The target was WHY3, a chloroplast single-stranded DNA-binding protein from Arabidopsis thaliana. Its site was made mostly of β-strands and neighbouring loops, with a little helix, and it offered a mixture of charged and nonpolar side chains.

Target sequence: QNAEVSSPRFYVGHSIYKGKAALTIEPRAPEFVALESGAFKLTKEGFLLLQFAPAAGVRQYDWSRKQVFSLSVTEIGNLVSLGPRESCEFFHDPFKGKGSDEGKVRKVLKVEPLPDGSGRFFNLSVQNKLLNVDESVYIPITKAEFAVLISAFNFVLPHLIGWSAFANSIKPEDSNRLNNASPKYGGDYEWSR

The binder was a 121-residue nanobody (VHH), which began as: QWQLVESGGGLVQAGGSLRLSCTASGFTERIMFMGWYRQTAGNEREWVALILIDGETFYADSVKGRFTISRDNAKNTVYLQMNSLKPEDTAVYYCTARPNSTRRGEVYDYWGQGTPVTVSS

Backbone model:
């Protein structure tokens, strides 16, 4: 039987606003497919959508010129595991494997510490040959702001790999209500040793 | 083999101006950003200004509007034009440079020996 229950759609995220740019980070849910058995199988892991908008004035941002970068589960793991003096870069070709446009858009997200350890730069560079765009957006993230991001990323990771669906399926059973005449379920499970 | 050579410090009266410069040499990698920090005795180094390889600039609030950082990438030289100097700007000013690094790994920042600036009232 298909699960036909619809859930309310939520638009959640976190935003950091700076003098030259704003950064918004939003989670995107994993995707499932229904199997003939009635079970559901994860087909696509969730991700974090990063959106960078350049400033357009005092506390005003031009979201029509935003640049975006989607962080995969593995990329999030690389980011949350950074040491205080480490940097990382992620490279995306949104048209990889998609014919004639492959290689025409290149995005690089770099996260690197400031020299004094007071925070980090997040930098998204986009080279788009289809539109003749070569832009970079930089946002300095304080140590405290970065700590908030890392906490949120660590929380969301199990949800992006679909484990919230497993967690929601766990229900307590009342072992005192034994109405099965067959006595036991046996098995040779590792934890029963 | 690498060097960061600072110049332009000195004694100046409040309201005056100085121009610091710092030339990087002996680096095999592109220098992704350069900048200036300052330090008073007994305190940690304080950020002043940074300039990225593409010309983007960032300033500490205490100097915004008074200091201007600029960069000549062909000479690997960064400049700090300091106007409207105040006695609280008195410090040793350090040049810093960050050459390009690997995709994942520790970053290394290089520092000059510092050039003293004294602003008298």
């Amino acid at each position: 039987q298909n699960a036909e229950v619809s859930s309310p759609r939520f638009y959640v995220g976190h935003s950091i606003y700076k003098g030259k740019a704003a950064l918004t980070i939003e989670p995107r849910a994993p995707e499932f497919v229904a199997l003939e058995s009635g079970a559901f199988k994860l087909t696509k892991e969730g991700f974090l959508l990063l959106q960078f908008a350049p400033a357009a004035g005092v506390r005003q941002y031009d979201w029509s010129r935003k640049q975006v970068f989607s962080l995969s589960v593995t990329e999030i793991g690389n980011l949350v595991s950074l040491g205080p003096r480490e940097s990382c870069e992620f490279f995306h070709d949104p048209f990889k494997g998609k014919g004639s446009d492959e290689g025409k858009v290149r995005k690089v997200l770099k996260v690197e510490p400031l020299p004094d350890g007071s925070g980090r730069f997040f930098n998204l560079s986009v080279q788009n040959k289809l539109l003749n765009v070569d832009e970079s957006v930089y946002i300095p993230i304080t140590k405290a702001e970065f700590a908030v991001l890392i906490s949120a990323f660590n929380f969301v990771l199990p949800h992006l790999i679909g484990w919230s669906a497993f967690a929601n399926s766990i229900k307590p059973e009342d072992s005192n209500r034994l109405n099965n005449a067959s006595p036991k379920y046996g098995g040779d499970y590792e934890w029963s040793r | 083999q690498w060097q960061l050579v600072e110049s332009g410090g000195g004694l100046v009266q409040a309201g005056g101006s100085l121009r610091l410069s710092c030339t990087a040499s002996g680096f095999t990698e592109r220098i992704m950003f350069m900048g200036w920090y300052r330090q008073t005795a007994g305190n940690e180094r304080e950020w002043v200004a940074l300039i990225l390889i593409d010309g983007e600039t960032f300033y500490a609030d205490s100097v915004k509007g008074r200091f201007t950082i600029s960069r000549d990438n062909a000479k690997n030289t960064v400049y700090l034009q300091m106007n409207s100097l105040k006695p609280e700007d008195t410090a040793v000013y350090y040049c810093t440079a960050r050459p390009n690094s690997t995709r994942r790994g520790e970053v290394y920042d290089y520092w000059g020996q510092g050039t003293p600036v004294t602003v008298s009232s």

Residues are numbered sequentially along each chain, not by an antibody scheme. At the start, the binder's CDR2 lay against target K20, F121, Y138 and P140, while CDR1 and two framework residues gathered around target P115. CDR3 ran along target R85 to E89 and also reached target N78, S81, E112 and P113. Every structure and effect here came from comparing computed interfaces, and none was measured. Each candidate was built on the best design so far, called the current lead, and judged against it.

The first candidate carried R98A, best thought of as a large downgrade to predicted binding. In the starting design, this CDR3 arginine formed a salt bridge with target E112 and a hydrogen bond to the backbone of target P113. Alanine has neither the charge nor the reach for those contacts, and the model could no longer place the binder reliably. The starting design remained the current lead.

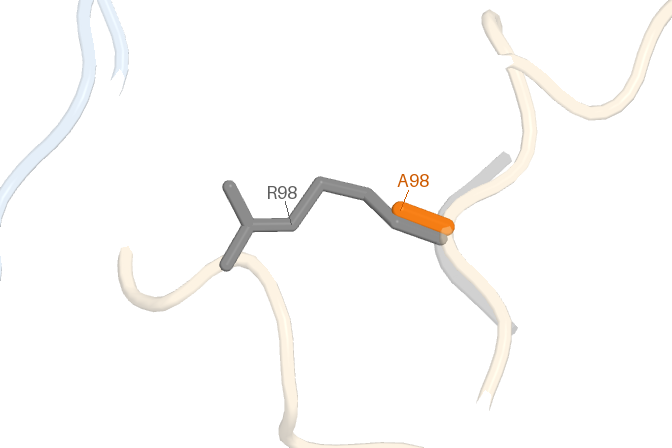
R98A is shown with the old side chain in gray and the new one in orange; target residues, blue in other close-ups, are too distant to be drawn. Throughout, dashed lines are the polar contacts of just the one model drawn; some don't hold up in repeat predictions, and the text doesn't count them.

For the candidate with L52V, F58V and R103I, predicted affinity probably declined. In CDR2, V52 kept target Y138 but lost F121, while V58 kept target F121 and P140 but lost K20 and Y138. Binder D54 also let go of target Y138. In CDR3, I103 preserved the arginine's backbone bond and packing with target E89. Thinner CDR2 packing may have outweighed new hydrogen bonds elsewhere, and the edits were dropped.

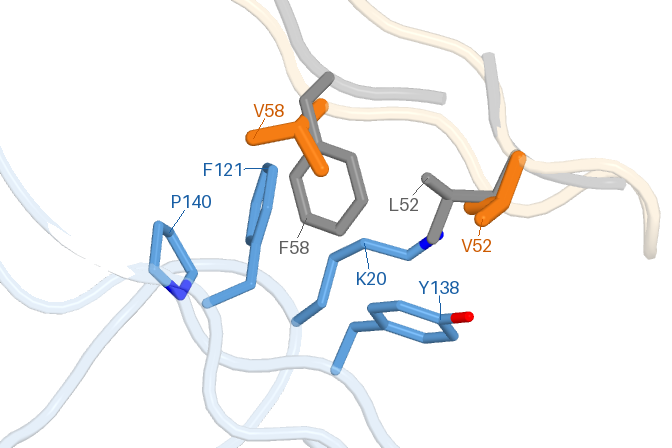
F58V and L52V are shown with target K20, F121, Y138 and P140.

If the binder underwent L52V, R103M and E106Y, its complex was predicted to form about as readily as before. V52 again lost target F121, and binder D54 lost target Y138. In CDR3, however, M103 added packing against target F91, and Y106 leaned on target R85, which the glutamate had only grazed. Binder F33 shifted from target P115 to E112, F121 and Y138. Gains and losses may have cancelled, and the current lead stood.

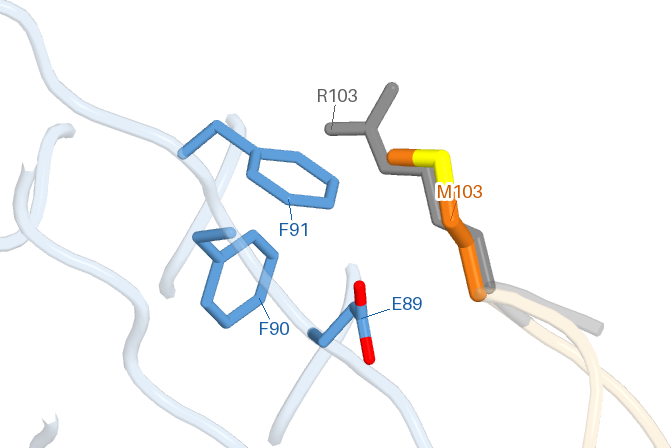
R103M is shown with target E89, F90 and F91.

Once R98M, E106S and V107S were made in CDR3, binding was expected to fall far below that of the current lead. The model found no dependable arrangement for the complex. Methionine is long but cannot form the salt bridge with target E112, and serine offers less nonpolar surface than V107 had laid against target R85 and P113. Losing R98 could have been enough, although the edits were not separated. None was kept.

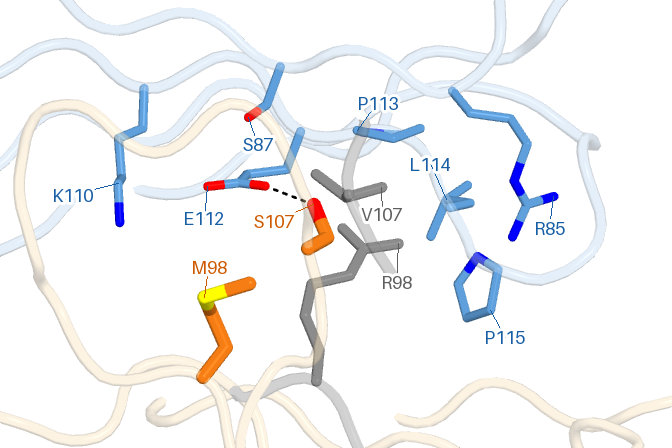
V107S and R98M appear among target residues including R85, E112, P113 and P115.

Per the model, R98V sharply lowered affinity for the target. Valine is short and nonpolar, so it could neither pair with target E112 nor donate a side-chain hydrogen bond to the backbone of target P113, and the binder's position became uncertain. Together with the alanine result, this suggested that the arginine's polar contacts anchored CDR3. R98 stayed.

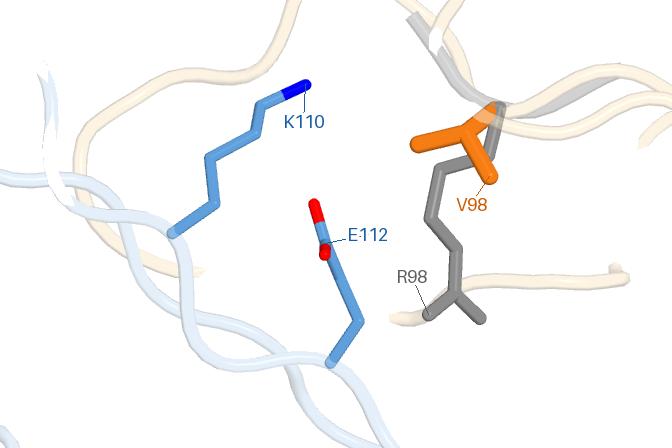
R98V is shown with target K110 and E112.

The combination of L52V, I53P and R103G could be thought of as an upgrade to predicted binding. I53 had made no lasting contact, whereas P53 rested on target Y138, and this time V52 held both target F121 and Y138. G103 gave up packing against target E89 but still bonded to it through the binder's backbone, and binder S101 gained a backbone hydrogen bond to target K110. Binder D54 lost target Y138, and binder E56 lost its salt bridge with target K20.

Proline may have set CDR2 in a suitable shape, or glycine may have let CDR3 settle, but no single edit could be credited. All three were carried forward in the new current lead.

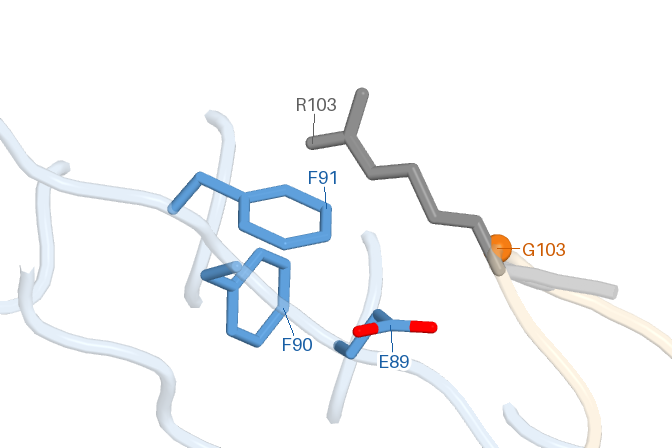
R103G is shown beside target E89, F90 and F91.

For the candidate with R30S, V52P and G105T, predicted affinity held steady. Position 30 in CDR1 had no stable contact in either form. P52 lost target F121 and binder P53 lost target Y138, but binder M32 picked up target E112 and Y138. In CDR3, T105 kept the backbone pairing with target S87 and added a hydrogen bond to it. Contacts seemed merely redistributed, and the edits were not adopted.

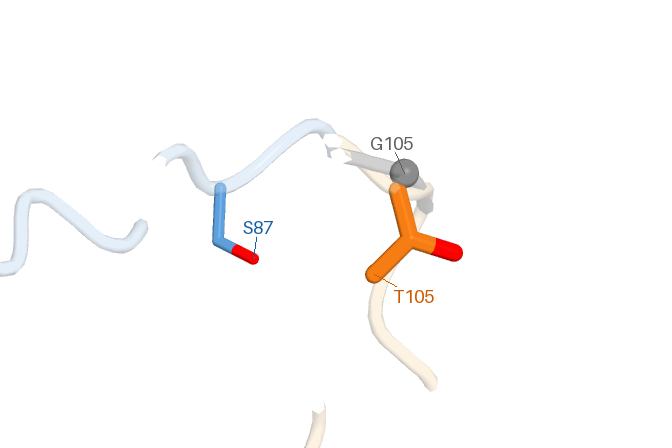
G105T is shown next to target S87.

If the binder underwent S101T, the modelled complex formed as readily as the current lead's. This CDR3 residue bonded to target K110 through its backbone, which threonine could do as well as serine. The added methyl group found no contact of its own, although binder D54 came to rest on target Y138. The current lead was unchanged.

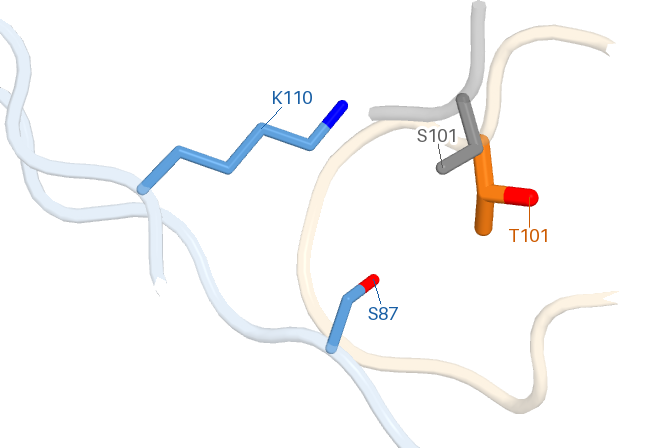
S101T is shown with target S87 and K110.

Once Y108E was introduced, binding was expected to stay level with the current lead. Neither tyrosine nor glutamate at this CDR3 position engaged the target consistently, which probably explains why so large a chemical change mattered so little. Added contacts from binder D54 to target Y138 and from binder G105 to target S87 brought no evident benefit, and the edit was set aside.

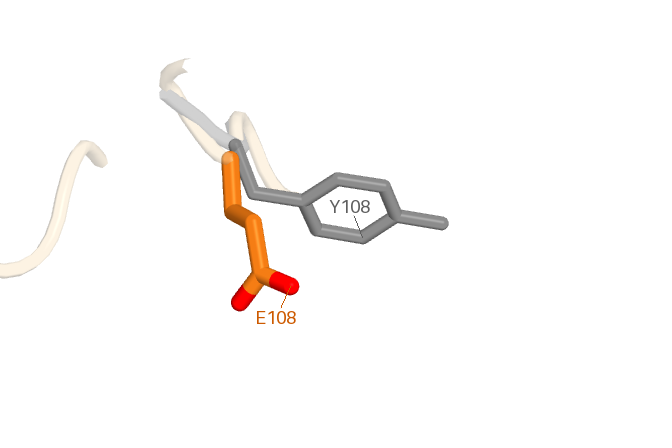
Y108E is shown with no target residue near enough to draw.

Per the model, F58L, R98I and R104V together greatly lowered affinity. No trustworthy complex emerged. In the current lead, F58 covered target F121 and P140, and R98 held target E112 and P113. R104 reached from CDR3 to hydrogen-bond with target N78 and S81, lie against L82 and C88, and form a salt bridge with E86. Aliphatic side chains could replace neither arginine's polar contacts, but since R98 edits had been so damaging alone, the cost of the other two stayed unknown. All were discarded.

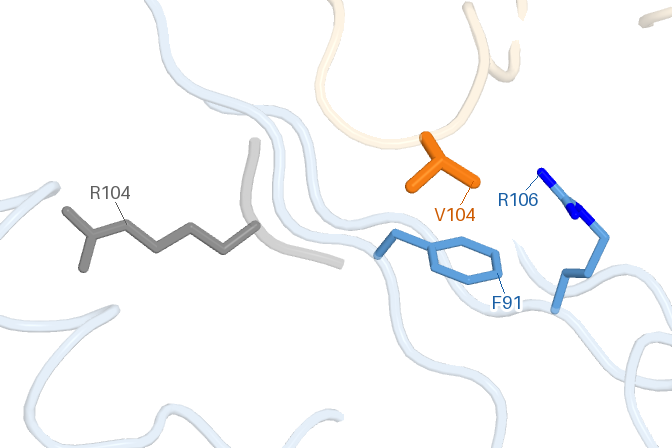
R104V is shown with target F91 and R106, the earlier binder superimposed on the new model.

F58Y was best regarded as a neutral edit for predicted binding. Tyrosine sat on target F121 and P140 just as phenylalanine had, so the shared ring appeared to do the work. Binder E56 regained its salt bridge with target K20 and binder D54 touched target Y138, without any clear advantage. The current lead kept F58.

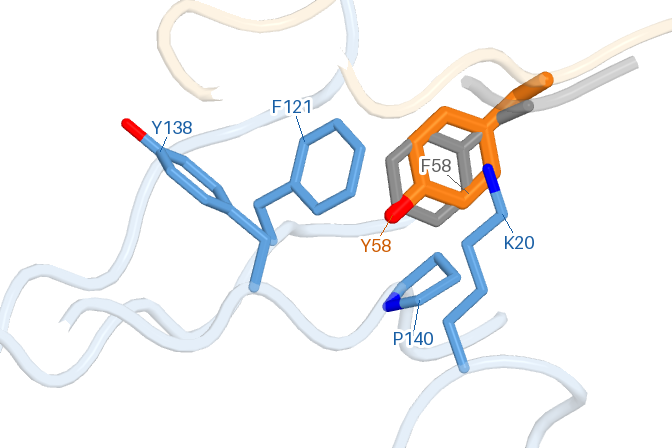
F58Y is shown with target K20, F121, Y138 and P140.

For the candidate with V52M, D54S and R98W, predicted affinity declined steeply. V52 had fitted against target F121 and Y138, while D54 had only skimmed target S136 and Y138, and the new complex was too uncertain to show what replaced those contacts. The likeliest cause lay at position 98, where tryptophan supplied bulk but no positive charge for target E112. The edits were not kept.

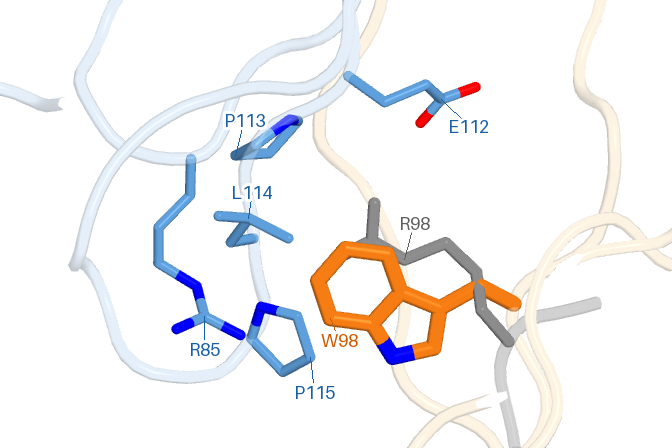
R98W is shown with target R85, E112, P113, L114 and P115.

If the binder underwent E56D, its complex was predicted to form slightly more readily. The CDR2 glutamate had lain against target K20, and the shorter aspartate hardly reached it, while binder D54 gained packing on target Y138. That same gain had appeared in neutral candidates, so the contacts did not really explain the improvement. E56D was carried into the current lead.

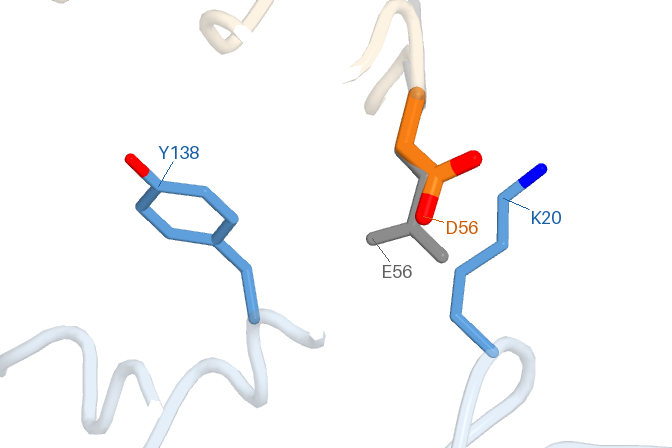
E56D is shown with target K20 and Y138.

Once N100D, T102H and G105E were combined in CDR3, binding was expected to match the current lead. D100 turned a hydrogen bond with target K110 into a salt bridge, H102 stayed at the fringe of target E89, and E105 kept the backbone pairing with target S87. A new charge pair often gains little once the cost of shedding water is paid, which may have applied here. The current lead stood.

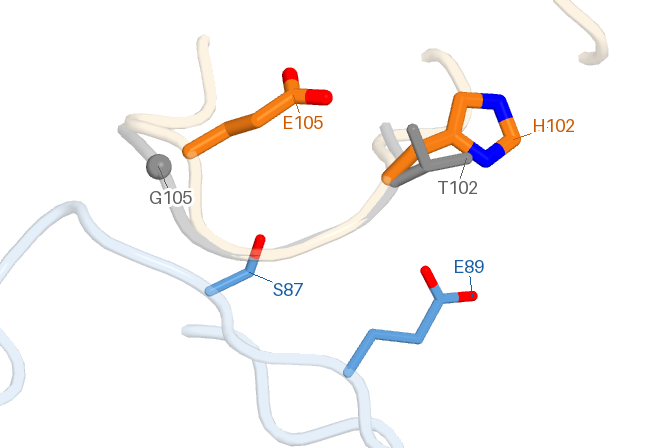
G105E and T102H are shown with target S87 and E89.

Per the model, T57L, G105H and D109V lowered affinity by a wide margin. Position 57 in CDR2 stayed only loosely near target K20, and H105 kept the backbone pairing with target S87. In CDR3, V109 still lay on target P115 but lost the salt bridge that D109 made with target R85 in the current lead. Binder R98 and R104 also lost their hydrogen bonds to the backbones of target P113 and N78, respectively.

D109 may have offset the like charges of binder R98 and target R85, which sat close together, so that removing it unsettled the loop. The bulky histidine could also have contributed. The candidate was dropped.

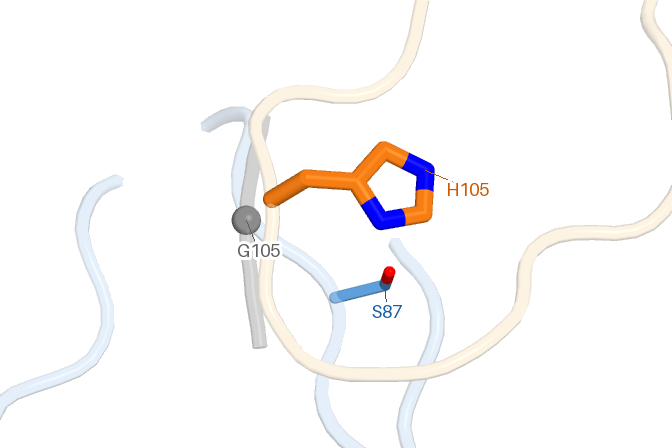
G105H is shown beside target S87.

Taken together, R104N, G105T and V107E amounted to a severe downgrade to predicted binding. The binder could not be placed with confidence, even with R98 intact. Asparagine was probably too short to span target N78, S81, L82 and E86 as R104 had, and it lacked the charge. Glutamate put an acid where V107 had packed against target R85 and P113. Because G105T had been tolerated in an earlier combination, suspicion fell on the other two edits. None was retained.

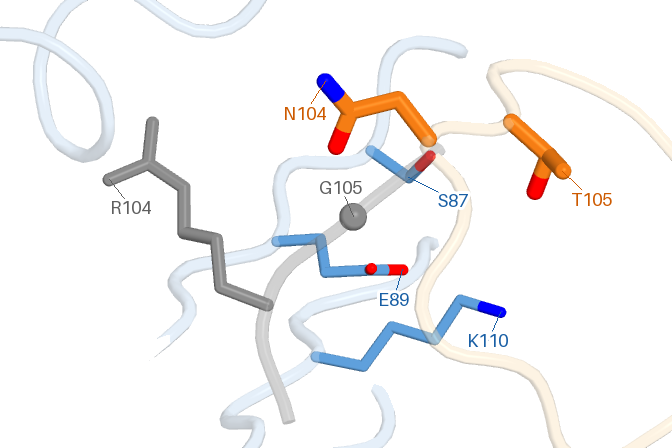
R104N and G105T are shown with target S87, E89 and K110.

For the candidate with P53M, R98F and G105Y, computed affinity fell heavily. The edits removed the proline that rested on target Y138 and the arginine that paired with target E112, and replaced the glycine beside target S87 with a large ring. No reliable binding geometry remained to inspect. The result matched every other replacement of R98, so it said little about the accompanying edits, and the current lead was kept.

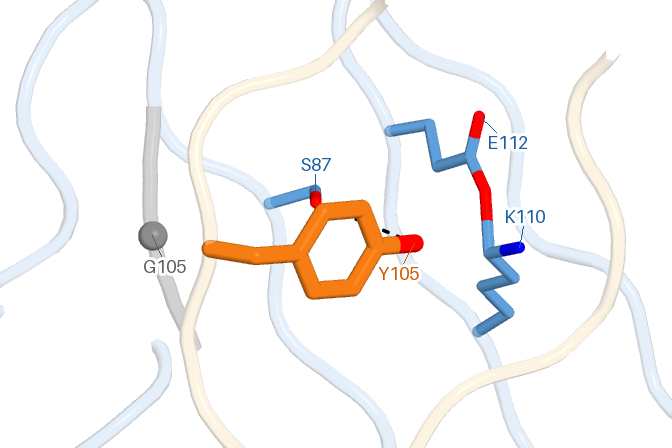
G105Y is shown with target S87, K110 and E112.

When the binder underwent S101T again, now with D56 present, the complex was predicted to form about as readily as the current lead's. This time threonine added a side-chain hydrogen bond to target K110 alongside the backbone one. Contacts with target S87 and S136 grew, while some packing on target P115, F121 and Y138 was lost. The trade appeared even, and the edit was not taken up.

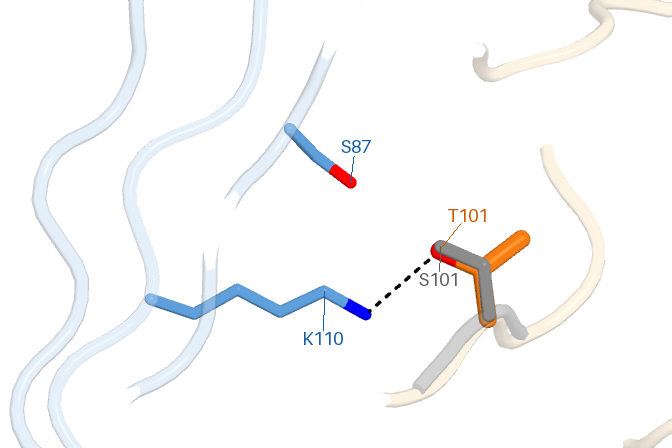
S101T appears beside target S87 and K110.

Once F33M, S101T and G105T were made together, binding was expected to increase slightly relative to the current lead. In CDR1, F33 had touched target E112 and F121, whereas M33 lay between target P115 and F121. T101 bonded to target K110 through both backbone and side chain, and T105 kept the pairing with target S87. Binder D54 engaged target S136, and binder V107 moved its packing from target R85 to S87.

Flexible, nonpolar methionine plausibly suited the surface between a proline and an aromatic ring. It was never tried alone, however, so the gain belonged to the combination. All three edits were kept.

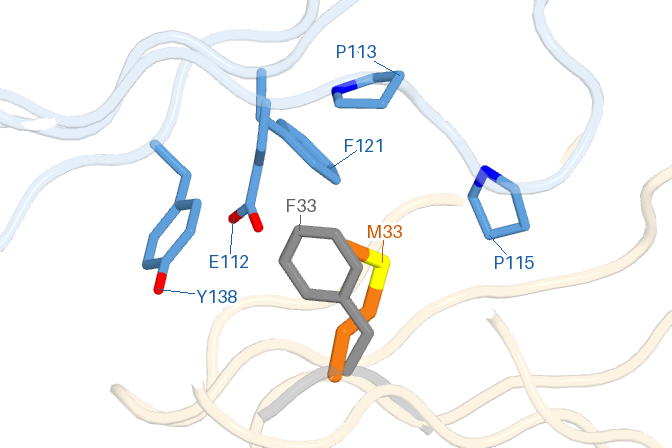
F33M is shown with target E112, P113, P115, F121 and Y138.

That candidate was the best design overall, predicted to bind far better than the start and with a confidently modelled interface. It carried F33M, L52V, I53P, E56D, S101T, R103G and G105T.

Final sequence: QWQLVESGGGLVQAGGSLRLSCTASGFTERIMMMGWYRQTAGNEREWVALIVPDGDTFYADSVKGRFTISRDNAKNTVYLQMNSLKPEDTAVYYCTARPNTTGRTEVYDYWGQGTPVTVSS

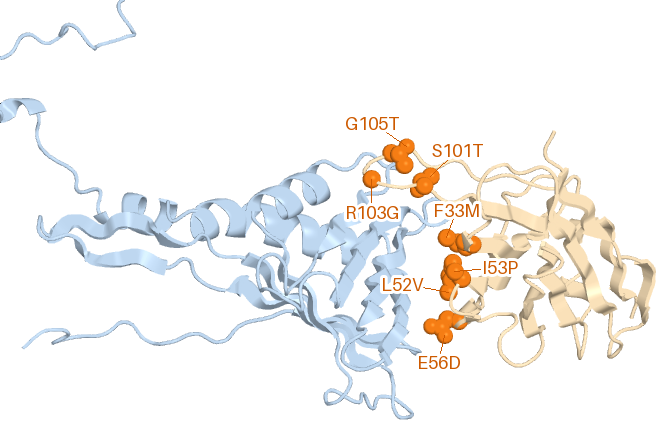
The whole final complex is shown with the target in pale blue, the binder in pale orange and the side chains that differ from the start as orange spheres.

Above all, the predictions favored arginine at binder position 98, facing target E112 and the backbone of P113. Every candidate that replaced it fared far worse, including the single edits to alanine and valine. They also favored keeping binder R104 against target N78, S81 and E86, a small nonpolar V107 against target P113, and an acidic D109 near target R85, although that evidence came only from combined edits. Binder positions 101, 103 and 105 worked largely through backbone hydrogen bonds and accepted more than one side chain, and position 108 tolerated an acid.

Around target P115, F121, Y138 and P140, the predictions favored continuous nonpolar cover. The best design supplied it with M33, L50, V52, P53 and an aromatic ring at 58, where phenylalanine and tyrosine served equally, supported by the unedited framework residues Y37 and W111. Aspartate was slightly preferred to glutamate at binder position 56, and added salt bridges to target K20 or K110 came with no predicted gain. The changes to avoid were removing the charges at binder positions 98, 104 and 109, making position 107 polar and, less certainly, shrinking positions 52 and 58 together.